# Reshaping a helical minibinder against a bacterial nitrile hydratase family protein

The starting design was a 93-residue minibinder that laid its second and third helices against a bacterial protein containing a nitrile hydratase alpha/thiocyanate hydrolase gamma domain.

Target sequence: MIGARLVAKAWTNPDFRERLLADADAVLISEGAQGAEIEHIEVKANEPGVHNVVVCTLCSCYPWALLGLPPNWYKSPEYRARIVREPRKVLNEMGLTLETETELRVWDSSSETRFLVLPEQPEGTDDLDLEDLARLVTRDSMIGVAKAITP

Starting design: GKYLKKGKGPLEDLDKEGKGYITLEEIKKRLEELRKEAKKLPPKEAIRLIKEFHRDLLDFFDASKLSPEERKILDEVDDLHDDAVKRFFEEQQ

In silico complex, binder last:
């Protein structure tokens, strides 16, 4: 999954992270992500106190060039409606409980723009190489309904 | 029914006769034409065409008040998009 590789690279390379957040489209082309030229992609980084989650309320708009096909629950009317109205409750039902002080941002995709979440690197993983770091990055963590896997 | 263009988007493709409106039957006919054409195109070109069609539909439909039939049409376009993306990944192998 190309998205997982890019996330792992961003975790270990601050200059790459900065370029990815500033102009994901340019980075994706230089990284050889086939299909990236078809859509505009913006990456939203999770940081201490900030958590991002992605939805497409009108359809199933999704950064397929990075993640493949969307999971069925992402397409569901329930997710699309509820994540906008009650995001903390939906995330909690999916197994992710955020601190009350964490700002939760919901990004609604369109035909023009797709979003990818850059999850936070898990604690205690500085010794892992890029391949092992990429294994911690799940599709759900790049949608924002989960954190990266804790080894 | 009849659908008037609501924005300044590139929608002359769906209103080829320049009437200033299109009918639900014309939309359905264009969807069937899209389905056939998308199968013949390379996946990336099919994806672009399907995305353009979806954008054109949203200029005619009221996204805040979609009828069941309009919802069904949007769902069918979404399925065509997914099929084209599946073809794209198959060609990468």
């Amino acid at each position: 999954m190309i998205g997982a590789r890019l996330v792992a690279k961003a975790w270990t390379n601050p200059d790459f992270r900065e370029r990815l957040l500033a102009d994901a489209d340019a980075v994706l082309i230089s990284e050889g992500a086939q299909g990236a030229e078809i859509e505009h992609i913006e990456v939203k980084a999770n940081e201490p106190g900030v958590h991002n989650v992605v939805v497409c309320t009108l359809c199933s708009c999704y950064p397929w060039a990075l993640l493949g096909l969307p999971p069925n629950w992402y397409k569901s009317p329930e997710y699309r409606a509820r994540i906008v109205r009650e995001p903390r409750k939906v995330l909690n039902e999916m197994g992710l409980t955020l601190e009350t002080e964490t700002e939760l941002r919901v990004w609604d995709s369109s035909s023009e723009t797709r979003f990818l979440v850059l999850p936070e690197q898990p604690e205690g993983t500085d010794d892992l190489d890029l391949e092992d770091l990429a294994r911690l990055v799940t599709r759900d963590s790049m949608i924002g309904v989960a954190k990266a896997i804790t080894p | 029914g009849k659908y008037l263009k609501k924005g300044k988007g590139p929608l002359e493709d769906l209103d080829k006769e320049g009437k200033g409106y299109i009918t639900l039957e014309e939309i359905k006919k264009r969807l069937e034409e899209l389905r056939k054409e998308a199968k013949k195109l390379p996946p990336k070109e099919a994806i672009r065409l399907i995305k353009e069609f979806h954008r054109d539909l949203l200029d005619f439909f009221d996204a805040s008040k979609l009828s069941p039939e309009e919802r069904k049409i949007l769902d069918e376009v979404d399925d065509l998009h997914d099929d084209a993306v599946k073809r794209f990944f198959e060609e990468q192998q």

Helix 2 leaned on the target's I38, while the end of helix 3 covered the target's W64 and L69. Earlier in helix 3, polar side chains reached the target's L58 backbone, S60 and K75.

All structures and binding outcomes here were computational estimates, never measured. Each mutant of the binder was compared with the working design, the best one up to that point.

## K to R at position 44 and K to P at position 86

This mutant was predicted to bind far worse, and no reliable pose emerged. The binder's K44 had bonded to the target's Q34 and E37, and its K86 had touched the target's L69. Proline may have disrupted helix 3, though the arginine could also have contributed.

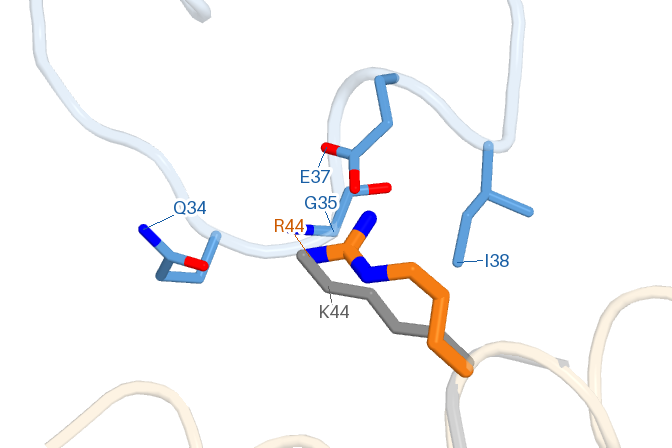
K to R at position 44, overlaid on the earlier pose near target Q34, E37 and I38, with the old side chain gray, the new one orange and target residues blue. Throughout, dashed lines are the polar contacts of just the one model drawn; only those that persist from model to model count as bonds in the text.

## K to Q at position 51 and V to W at position 85

Predicted binding was weaker, and the placement was uncertain. The binder's K51 had hydrogen-bonded to the target's I38 backbone, while V85 lay against target W64 and L69. Tryptophan was perhaps too bulky for that spot.

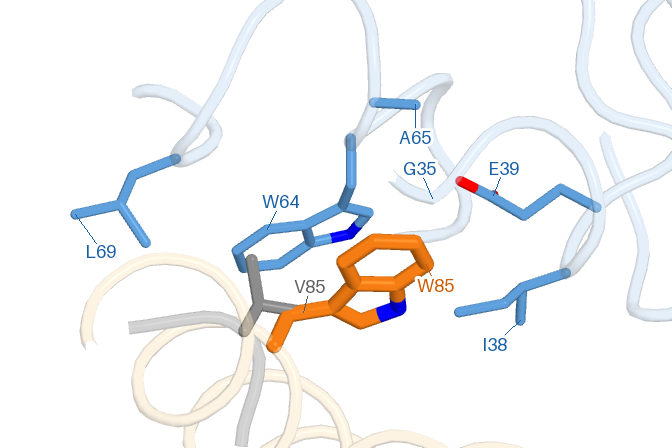
V to W at position 85, near target W64 and L69.

## K to R at position 19 and K to L at position 44

The pair was predicted to bind better and became the working design. Position 19, in a loop, made no lasting contact either way. L44 traded lysine's polar bonds for light contact with target Q34, G35, I38 and W64, and the binder's Q92 gained a hydrogen bond to target Q34. Leucine plausibly suited this largely nonpolar patch.

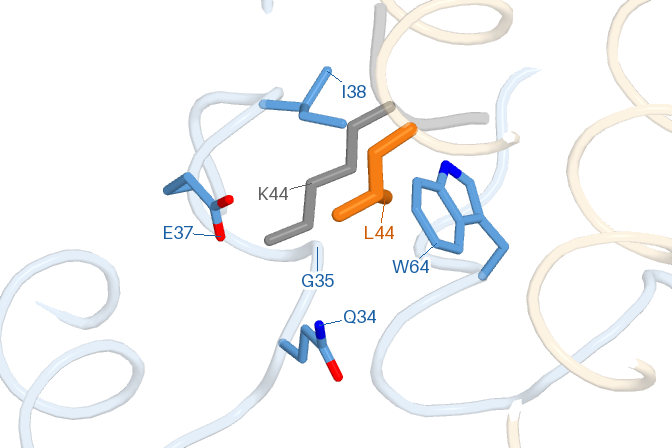
K to L at position 44, beside target Q34, I38 and W64.

## K to E at position 39, L to E at 58, D to H at 59 and A to T at 63

Predicted binding strengthened, and all four replacements were kept. The binder's new E58 still rested on the target's L58 but added hydrogen bonds to the side chain and backbone of target S111, a likely source of the gain. T63, like the alanine before it, touched target L58, and the binder's L74 joined it. Binder positions 39 and 59 made no persistent contact.

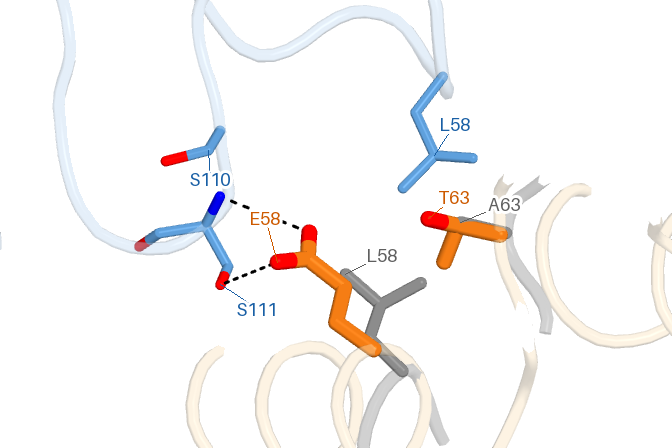
L to E at position 58 and A to T at 63, with target L58, S110 and S111.

## L to Q at position 44, R to H at 55, R to S at 71 and F to A at 88

This mutant was predicted to bind much worse and had no dependable pose. It altered the binder's L44 and F88, both against target W64, along with R55, salt-bridged to target E112, and R71, bonded to the target's L58 backbone. Any of these could have mattered.

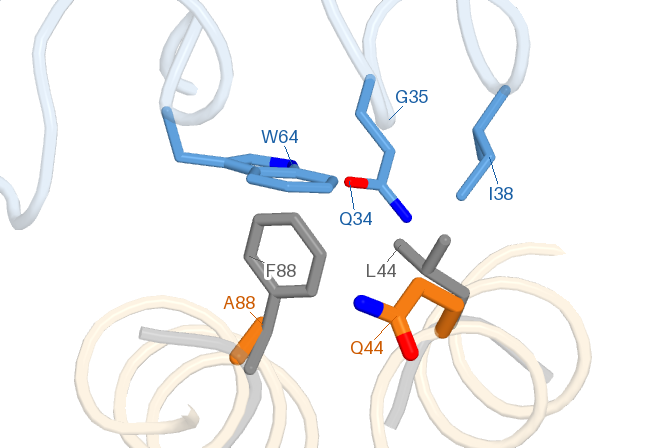
L to Q at position 44 and F to A at 88, overlaid on the earlier pose near target Q34, I38 and W64.

## R to K at position 48 and Q to Y at position 92

Predicted binding weakened. K48 only grazed the target's I38, where arginine had rested firmly, and Y92 lost glutamine's hydrogen bond to target Q34. Keeping the positive charge at 48 did not preserve the packing.

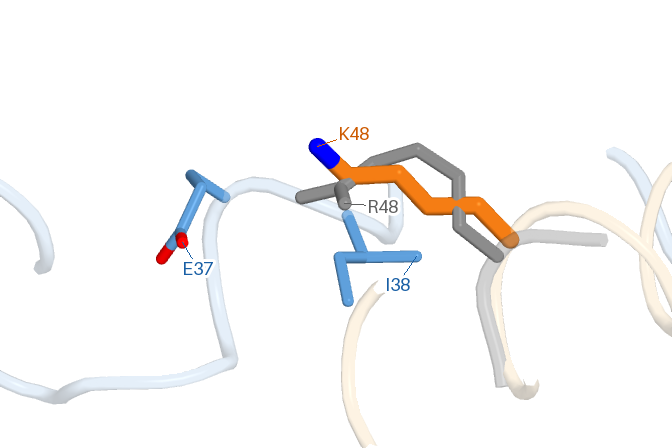
R to K at position 48, beside target E37 and I38.

## I to A at position 47 and F to M at position 89

The mutant was predicted to bind worse. A47 scarcely reached target I38 and W64, both of which isoleucine had covered. M89 kept target G68 but lost W64 and L69, and the binder's K51 lost its backbone hydrogen bond. New contacts from the binder's L44 and H81 apparently did not compensate.

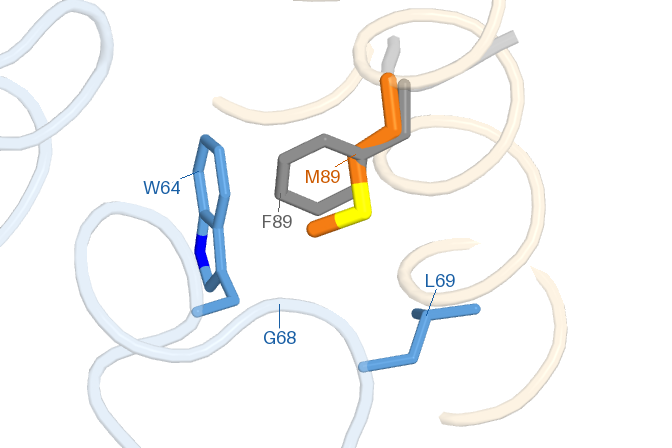
F to M at position 89, with target W64, G68 and L69.

## K to N at position 51, H to M at 54 and D to L at 82

These replacements gave stronger predicted binding and were carried forward. Neutral N51 gave up target I38 and hydrogen-bonded to target R114, whose positive charge may have repelled lysine. Position 54 shifted its contact from target C59 to S111. L82 lay against target P70 and K75, while the binder's D79 took over the salt bridge to K75.

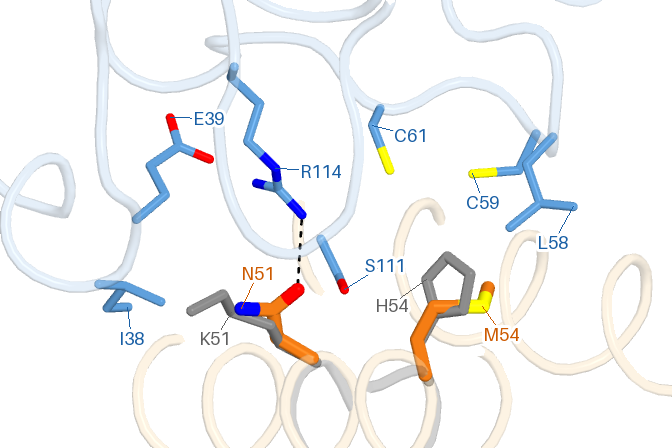
K to N at position 51 and H to M at 54, near target I38, C59, S111 and R114.

## L to V at position 44, I to L at 47, D to G at 78 and F to M at 88

Predicted binding was far weaker. V44 and M88 kept their predecessors' partners, but L47 lost target I38, and G78 lost the hydrogen bond to target S60. Glycine may also have loosened helix 3.

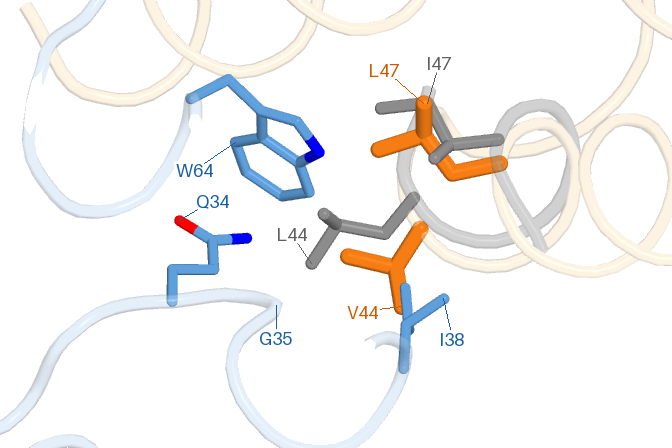
L to V at position 44 and I to L at 47, near target Q34, I38 and W64.

## R to Q at position 48 and F to G at position 88

This pair was predicted to bind far worse, without a credible pose. The binder's R48 had lain on target I38, and its F88 on target Q34 and W64. Glycine removed the ring entirely, probably leaving a gap.

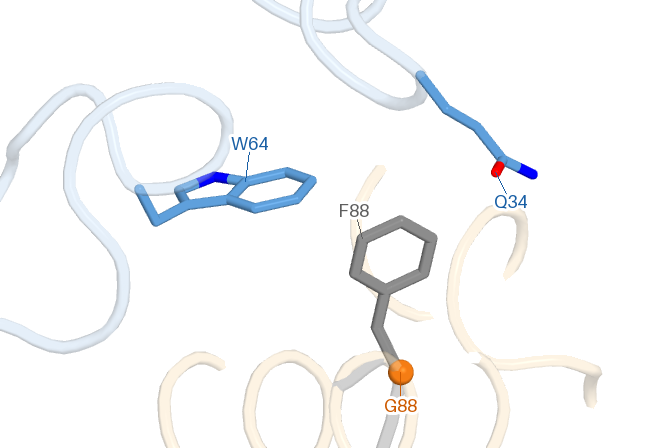
F to G at position 88, overlaid on the earlier pose beside target Q34 and W64.

## R to F at position 48, L to K at 74, D to E at 78 and F to V at 89

Predicted binding fell sharply, and the pose was unresolved. Binder L74 had lacked a lasting contact, but the other residues had engaged target I38, S60 and W64, respectively. The damage could not be traced to one replacement.

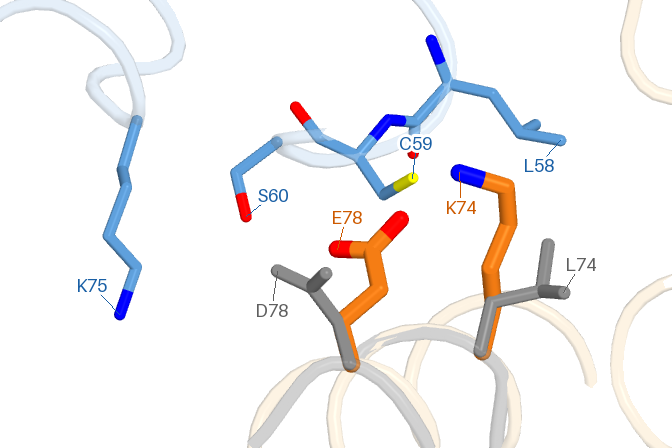
D to E at position 78 and L to K at 74, overlaid on the earlier pose near target L58, S60 and K75.

## L to W at position 74 and Q to S at position 92

The mutant was predicted to bind less well. W74 gained contact with the target's L58, but the shorter S92 no longer reached target Q34, and the binder's M54 came away from target S111. Those losses may have outweighed the added packing.

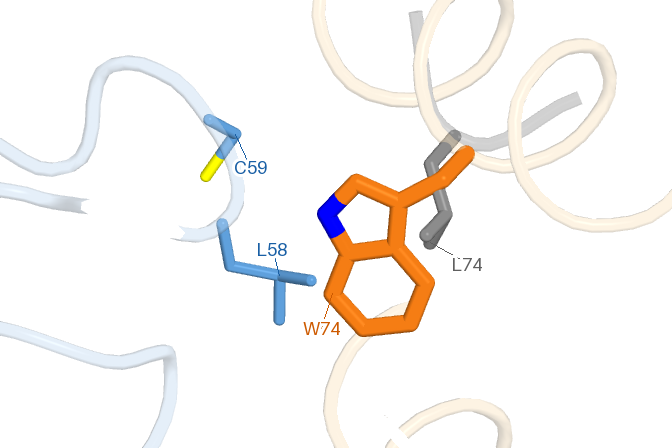
L to W at position 74, beside target L58 and C59.

## H to Y at position 59, D to N at 78, F to Q at 89 and Q to L at 92

Predicted binding was much weaker. N78 preserved the hydrogen bond to target S60, but Q89 lost target W64, L92 could not hydrogen-bond to target Q34, and Y59 lost a faint contact with target E112. The salt bridge from binder D79 to target K75 also disappeared.

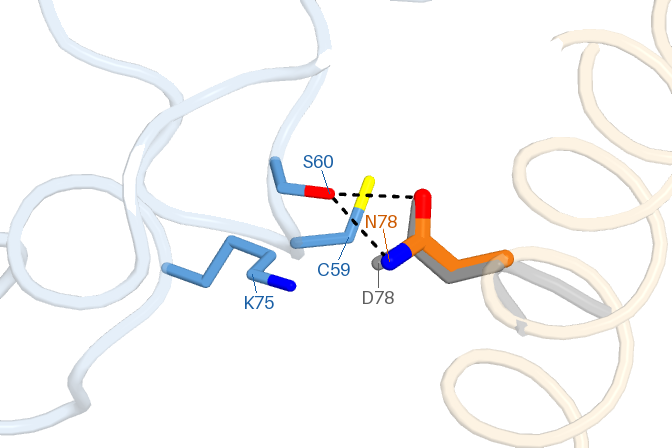
D to N at position 78, with target C59, S60 and K75.

## L to I at position 74 and V to Q at position 85

This pair was predicted to bind better and entered the working design. I74 settled against the target's L58, while Q85 kept target W64 and released L69. The binder's L44 gained target G35 and W64, and its H81 hydrogen-bonded to target E39, although I47 lost target I38. The benefit may have come partly from this wider adjustment.

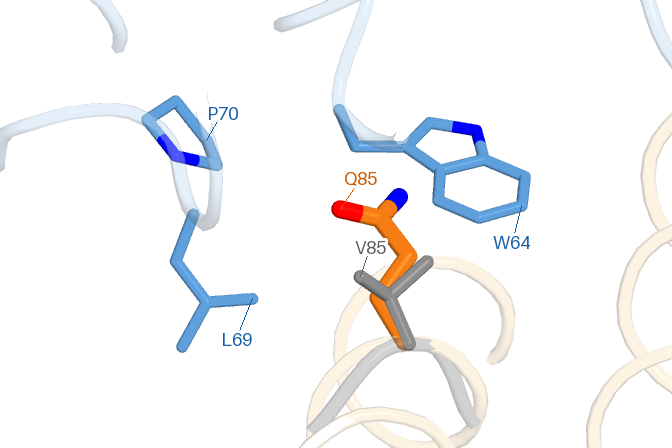
V to Q at position 85, near target W64, L69 and P70.

## R to Y at position 48, E to R at 58, R to F at 71 and F to Y at 89

The mutant was predicted to bind far worse and could not be placed reliably. Binder R48 and F89 had packed against target I38 and W64, respectively. Arginine at 58 was unlikely to reproduce glutamate's bonds to target S111, and phenylalanine at 71 could not donate a hydrogen bond to the target's L58 backbone.

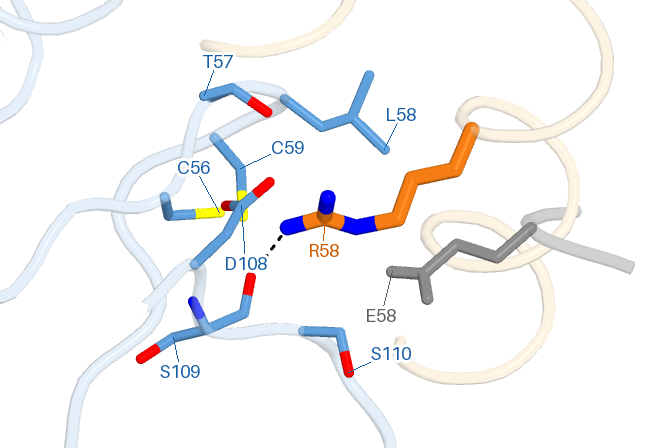
E to R at position 58, near target L58, C59 and S110.

## E to D at position 58, H to Y at 59 and R to K at 71

Predicted binding declined. D58 kept a hydrogen bond to the side chain of target S111 but lost the backbone bond and the packing. K71 lost its hold on the target's L58 backbone, while Y59 bonded to target E112 as histidine had. With charges unchanged at 58 and 71, reach and shape seemed to matter.

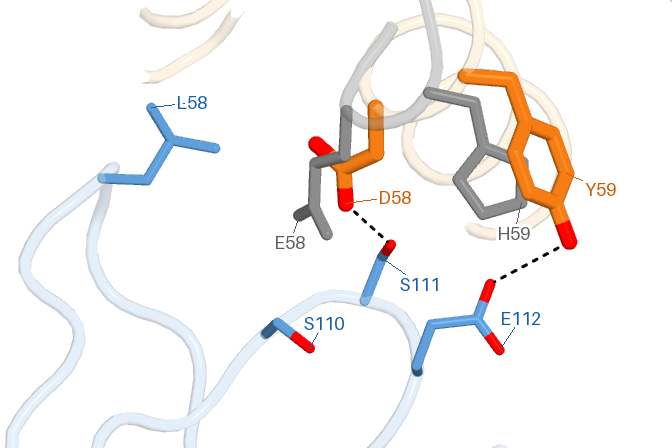
E to D at position 58 and H to Y at 59, with target L58, S111 and E112.

## N to M at position 51 and F to Y at position 88

This mutant was predicted to bind worse. M51 packed against target I38 and E39 but gave up hydrogen bonds to target R114 and the S111 backbone. Y88 kept target W64 and lost Q34. The binder's M54, H81 and Q92 also lost contacts, suggesting a broader disturbance.

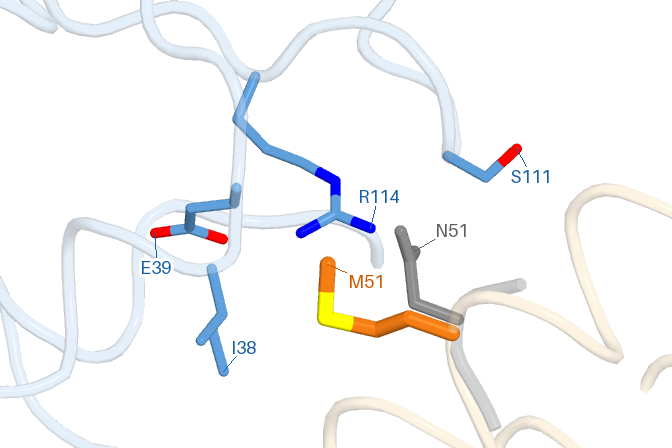
N to M at position 51, among target I38, E39, S111 and R114.

## The final design and what this target wants

The best design was the one formed by adding L to I at position 74 and V to Q at position 85. It had a confidently modelled interface and was predicted to bind far better than the start.

Final design: GKYLKKGKGPLEDLDKEGRGYITLEEIKKRLEELRKEAEKLPPLEAIRLINEFMRDLEHFFDTSKLSPEERKIIDEVDDLHLDAQKRFFEEQQ

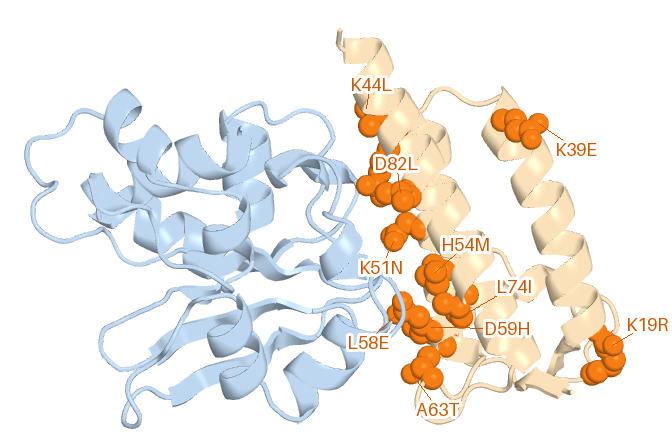
The final complex, with the target pale blue, the binder pale orange and side chains that differ from the start as orange spheres.

Because replacements always came in groups, individual preferences remained inferences. Around the target's I38 and W64, the predictions favored nonpolar packing from binder L44, I47, F88 and F89, supported by the long side chain of R48 and the amide of Q85. Binder T63 and I74 covered the target's L58, and binder L82 covered its P70.

The favored polar groups had specific partners: binder N51 with target R114 and S111, binder E58 with target S111, binder R71 with the target's L58 backbone, binder D78 with target S60, and binder Q92 with target Q34.

The predictions argued against proline or glycine in helix 3, tryptophan at binder positions 74 and 85, and trading the hydrogen bonds at 51 and 92 for nonpolar contact. Even conservative swaps deserved caution, since every mutant that altered binder I47, R48, R71, D78, F88, F89 or Q92 was predicted to bind worse.